# Aromatic rings and acids: a minibinder for a DUF2555 protein

Oily side chains favor burial, while charged ones need water or a polar partner. A binder must reconcile the two on this DUF2555 domain-containing protein from Prochlorococcus, whose site mixes aromatic rings with acids.

Target: MKFISENQISAELVNSFDEEMTIELAKRLEEDNYNTPFDGLKDWHLLRALAINRPELTTNYIHLLDQEPFDEN

Starting 91-residue binder: SPLSLEEQYRQLYLKIKALILEEAEEVEDPSLLFSREHLRRLRKKVKKLVKRYARENGISSEYLRDYFDFARYLIFRILRRAKREREERQQ

In silico complex, binder last:
Amino acid sequence: MKFISENQISAELVNSFDEEMTIELAKRLEEDNYNTPFDGLKDWHLLRALAINRPELTTNYIHLLDQEPFDEN
Amino acid sequence: SPLSLEEQYRQLYLKIKALILEEAEEVEDPSLLFSREHLRRLRKKVKKLVKRYARENGISSEYLRDYFDFARYLIFRILRRAKREREERQQ
């Protein structure tokens, strides 16, 4: 089993994304038919990384992301 | 020996889901499920639950961020599904 963390999303993976791949990612998150919560969390982290580093790909999918972070304390 | 990491996340998922669904039932208007006030209140309660879970299971502070990330995702996912289901019942 792997850690559920955004630090497993590499710059190479993010840079490899195109519009079609992003549409499919967003569709999976929208449909929410994942077998486990871990599978959904991984896609969610990837979309979040794309929104930060490739915002041109994610303009239409911001509604799938949480807008405010938690305080850690 | 203590729970595996997968078992911890599964257990935490069930606890967070129950809390979110219980709090969502207190909001009569589904358009208010994502209101600033409701989200602030819910995040505070979920944060407290995650901190208590980590303390009770000996989760070191270096992993606490992963638990908060999981909780943040769950709030969004579960509320979005709850809102959709309530709106469908009203049609």

All structures and outcomes here are computed predictions, with no measured affinity behind them. Each variant edits the incumbent, the best binder so far, and replaces it only if predicted to be advantageous.

## The target's acidic tail and its surroundings

What follows from R10K with R43K? R10 has no stable contact, while R43 forms salt bridges with target D66 and E68 and lies against target F70.

Result: The pair is predicted to be tolerated, with no gain. K10 grazes target F38, and K43 keeps target D66 and F70, suggesting that the E68 bridge is dispensable.

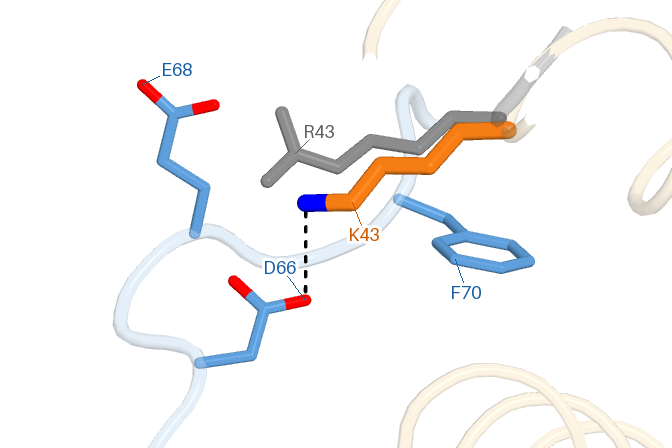
R43K near target D66, E68 and F70, with the old side chain gray, the new one orange and target residues blue. Throughout, dashed lines are the polar contacts of just the one model drawn; the discussion ignores those that don't recur across predictions.

How does R72Y fare? R72 rests on target W44 and D66, near the like charge of target R48.

Result: This edit is predicted to be damaging. No reliable pose emerges, so the cause is uncertain, though a flexible cation may suit a neighboring ring and acid better than tyrosine does.

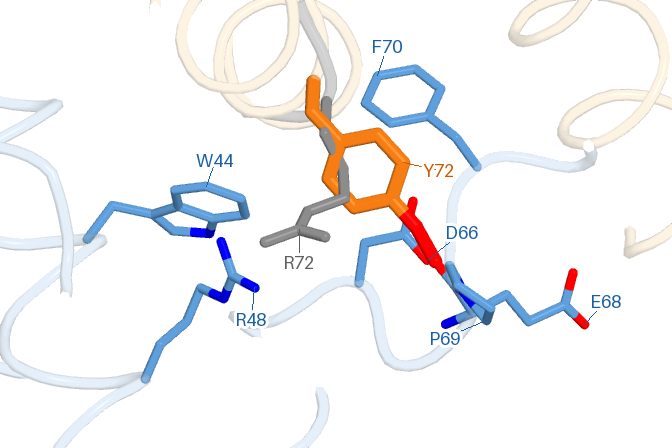
R72Y near target W44, R48 and D66.

What about R43I with R77S? R43 bridges the tail acids, and R77 pairs with target D32.

Result: The incumbent stays, as the edits are predicted to be neutral. I43 still touches target F70 and S77 hydrogen-bonds to target D32, so neither position appears to need its charge.

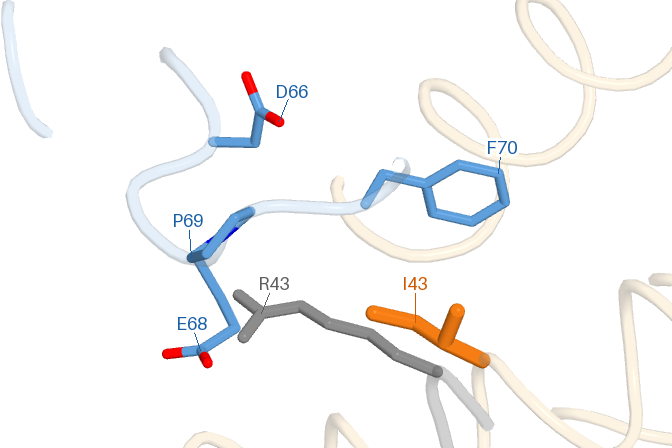
R43I near target D66, E68 and F70.

Does F76M matter? F76 only brushes target H63, L64 and L65.

Result: Methionine is predicted to be tolerated but is not kept. It settles against target L65 and D66, while salt bridges from binder R43 and R80 disappear, perhaps offsetting the closer fit.

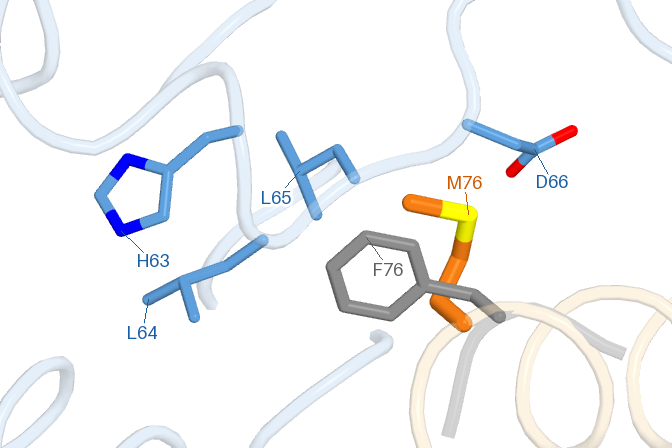
F76M near target H63, L64, L65 and D66.

## Helix 1 and the target's N-terminus

What do L5E and R10W do together? L5 leans on target F3, and R10 lacks a regular partner.

Result: The combination is predicted to be advantageous and becomes the incumbent. E5 touches target M1, and W10 covers target T36, P37 and F38. Burying that patch under a broad ring is a plausible benefit, but neither edit is tested alone.

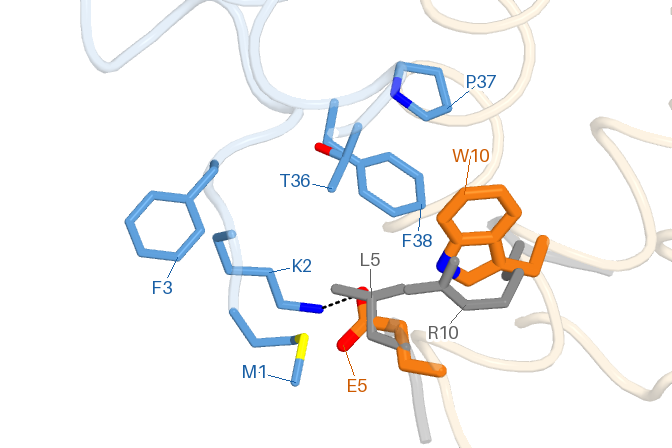
L5E and R10W near target M1, F3, T36, P37 and F38.

## Helices 2 and 3 along the acidic stretches

How does the interface respond to R80T? R80 makes a salt bridge with target E30.

Result: The prediction is advantageous, and T80 is carried forward. It holds no lasting contact, but binder K47 and R77 gain backbone hydrogen bonds to target N73 and L29, respectively. Any benefit may come from neighbors resettling.

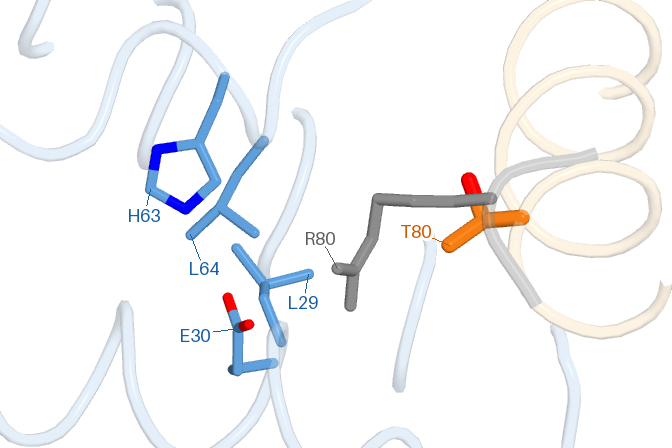
R80T near target L29, E30 and L64.

What happens with K47W and R84Y? K47 lies on target F70 and hydrogen-bonds to the backbone of target D71, E72 and N73. R84 skims target E30.

Result: Together they are predicted to be damaging. W47 retains only target F70, and Y84 finds no partner. Losing lysine's bonds to the tail is a likely cost, though either edit could contribute.

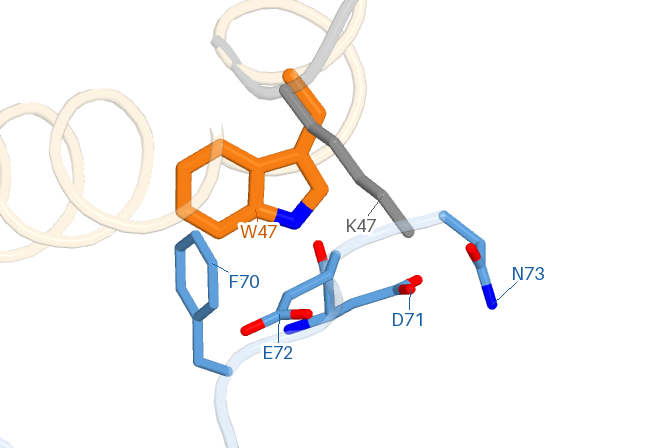
K47W near target F70, D71, E72 and N73.

And R65K combined with F76M? R65 has no consistent contact, and F76 now sits against target L64 and D66.

Result: Predicted to be advantageous, both edits enter the incumbent. K65 pairs with target E6, and M76 meets target W44, L64 and L65. Since F76M alone was neutral earlier, the gain may depend on K65 or on intervening edits.

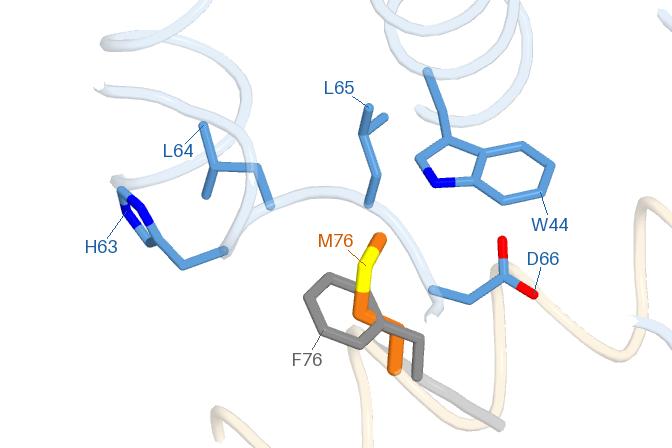
F76M near target W44, L64 and L65.

Where does R77A lead? R77 touches target D32 and hydrogen-bonds to the backbone of target L29 and E30.

Result: Alanine is predicted to be advantageous and is retained. It scarcely reaches target D32, while binder R84 gains a bond to the target E31 backbone and loses its salt bridge to target E30. A small residue may let this stretch seat more comfortably.

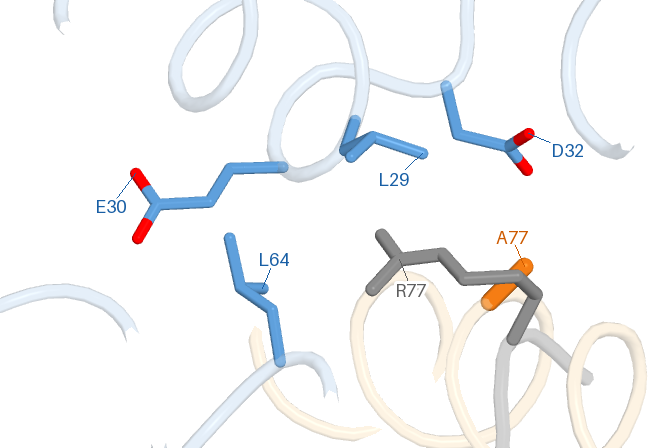
R77A near target L29, E30 and D32.

## The binder's two ends

What is the effect of P2N with Q90M? Neither original residue has a persistent target contact.

Result: These edits are predicted to be tolerated and are not adopted. Both positions remain out of contact, which probably explains the indifference.

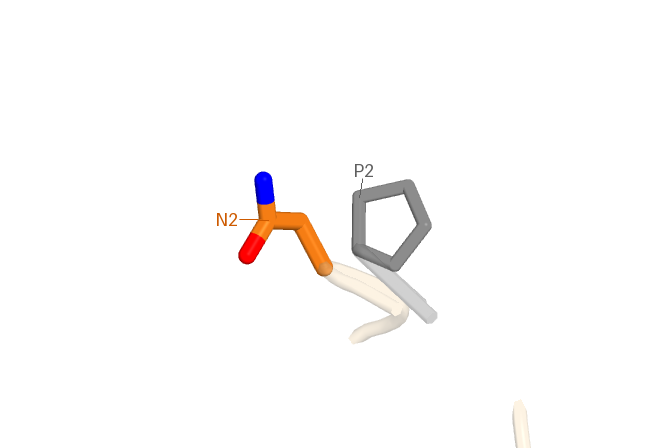
P2N, with no target residue close enough to draw.

## Around target F3 and F70

How do E5Y and I75E play out? E5 touches target M1, and I75 packs against target F70.

Result: The variant is predicted to be severely damaging. Y5 shifts to target F3, E75 makes no stable contact, and binder R43 and K47 also lose target F70. An acid probably suits this ring and its acidic neighbors poorly, although Y5 may share responsibility.

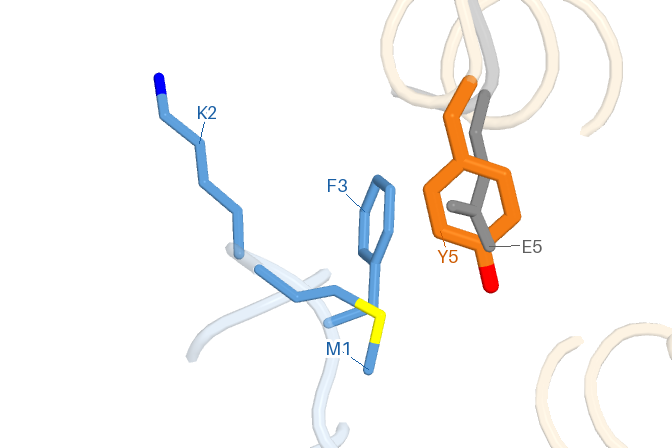
E5Y near target M1, K2 and F3.

What comes of F68M with R84H? Binder F68 rests on target F70, and R84 hydrogen-bonds to the backbone of target E30 and E31.

Result: The predicted effect is neutral, leaving the incumbent in place. M68 preserves the nonpolar contact, while H84 disengages, suggesting that the bonds from R84 contribute little.

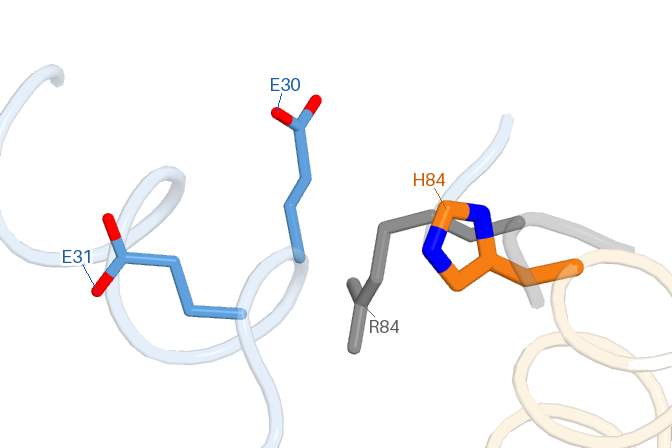
R84H near target E30 and E31.

What changes with Y9D and T80R? Y9 lies against target I4 and F38, and T80 is just within reach of target E30.

Result: This pair is predicted to be advantageous and is carried forward. D9 hydrogen-bonds to the backbone of target F3 and I4 and still touches target F38, while binder Y67 and F70 close onto target I4. Aspartate can accept bonds from exposed backbone amides, which may steady the target's N-terminus.

The restored R80 bonds to the target L29 backbone and touches target L64, unlike its earlier salt bridge. Its removal was favorable before, so it may suit the new surroundings or simply accompany a helpful D9.

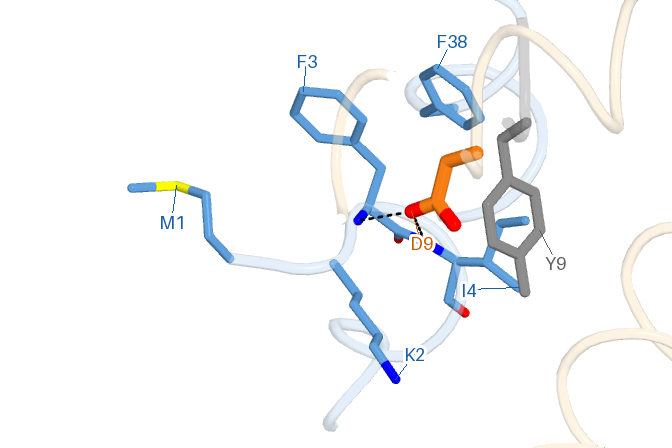
Y9D near target F3, I4 and F38.

## The edge of helix 2

Does R40K make a difference? R40 has no sustained contact with the target.

Result: Lysine is predicted to be tolerated, and the incumbent stands. K40 likewise has no partner and preserves the charge, so little seems to change.

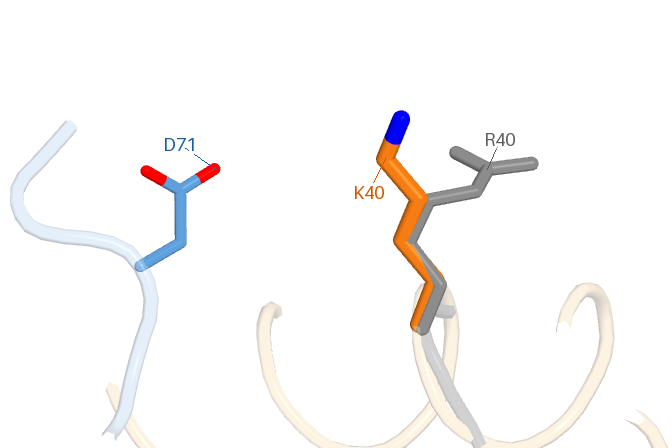
R40K with target D71 nearby.

## The surface from target P37 to W44

How is Y73E received? Y73 nestles against target G40, L41 and W44.

Result: Severe damage is predicted, and the complex has no trustworthy pose. Glutamate probably cannot replace a ring on this nonpolar surface, where burying a charge would be costly.

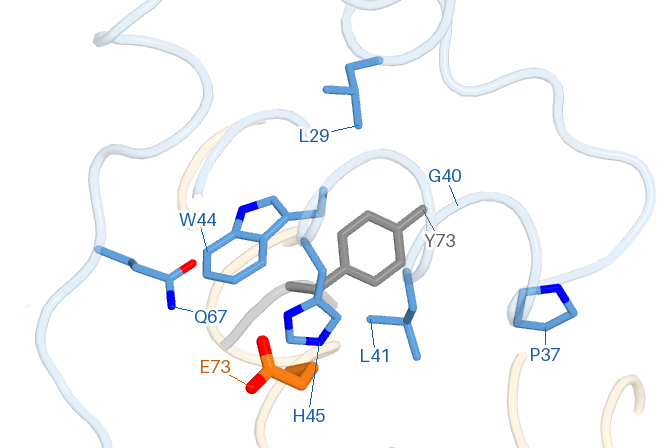
Y73E near target G40, L41 and W44.

What do Y13E and A71G bring? Y13 covers target P37, and A71 touches target F70.

Result: They are predicted to be strongly damaging. E13 still meets target P37, but G71 loses contact, and binder D9 loses its backbone bonds. Ring-on-proline packing is gone and glycine tends to loosen helices, so either edit could be responsible.

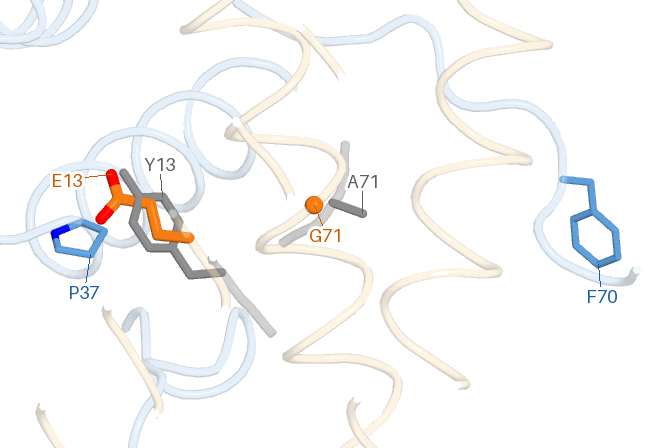
Y13E and A71G near target P37 and F70.

## The flanks of the interface

What does E6G do? Binder E6 lies against target F3.

Result: Glycine is predicted to be tolerated here, without displacing the incumbent. It only grazes target K2 and F3, so the original contact appears peripheral.

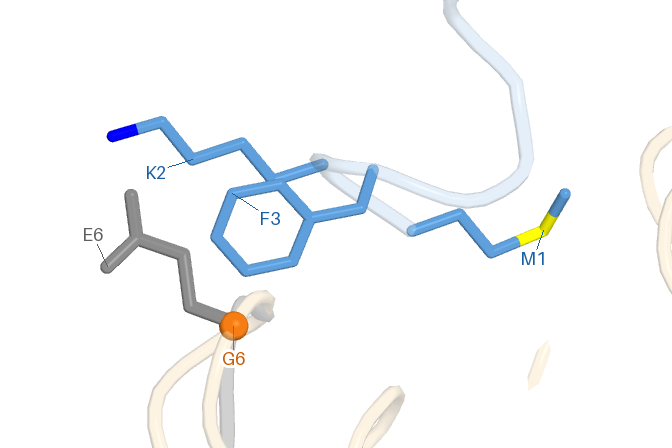
E6G near target M1, K2 and F3.

How do A77S and R80Y fare together? A77 brushes target D32, while R80 touches target L64 and bonds to the target L29 backbone.

Result: The prediction is damaging, so neither is kept. S77 hydrogen-bonds to target D32, but Y80 has no stable contact. Serine was tolerated in an earlier pair, making the bulky ring the likelier cause, though it is not isolated.

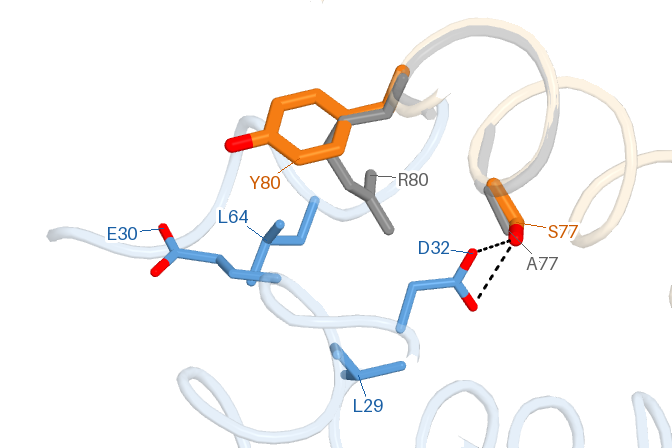
A77S and R80Y near target L29, D32 and L64.

## The whole interface

The best design carries L5E, Y9D, R10W, R65K, F76M and R77A. It is predicted to be far better than the start, with a confidently modelled interface.

Final binder: SPLSEEEQDWQLYLKIKALILEEAEEVEDPSLLFSREHLRRLRKKVKKLVKRYARENGISSEYLKDYFDFARYLIMAILRRAKREREERQQ

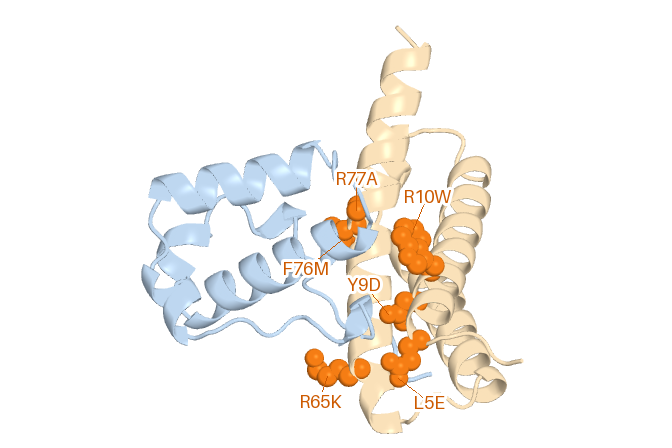
The final complex, with the target pale blue, the binder pale orange and side chains that differ from the start as orange spheres.

The predictions favor a nonpolar center, with binder Y73 on target G40, L41 and W44, and arginine rather than tyrosine at binder 72, between target W44 and D66. Evidence from paired edits also favors aromatic binder residues 10 and 13 over target P37, nonpolar binder 71 and 75 against target F70, and binder D9 and K47 bonding to backbone near the target's two ends.

Binder 77 is best modelled as small, while 80 depends on context. Binder positions 6, 40, 43, 68 and 84 accept some substitutions, and salt bridges alone are a poor guide. The predictions argue most directly against an acid at binder 73. With less certainty about the individual edits, they also discourage acids at binder 13 and 75, glycine at 71, and bulky rings at 47 and 80.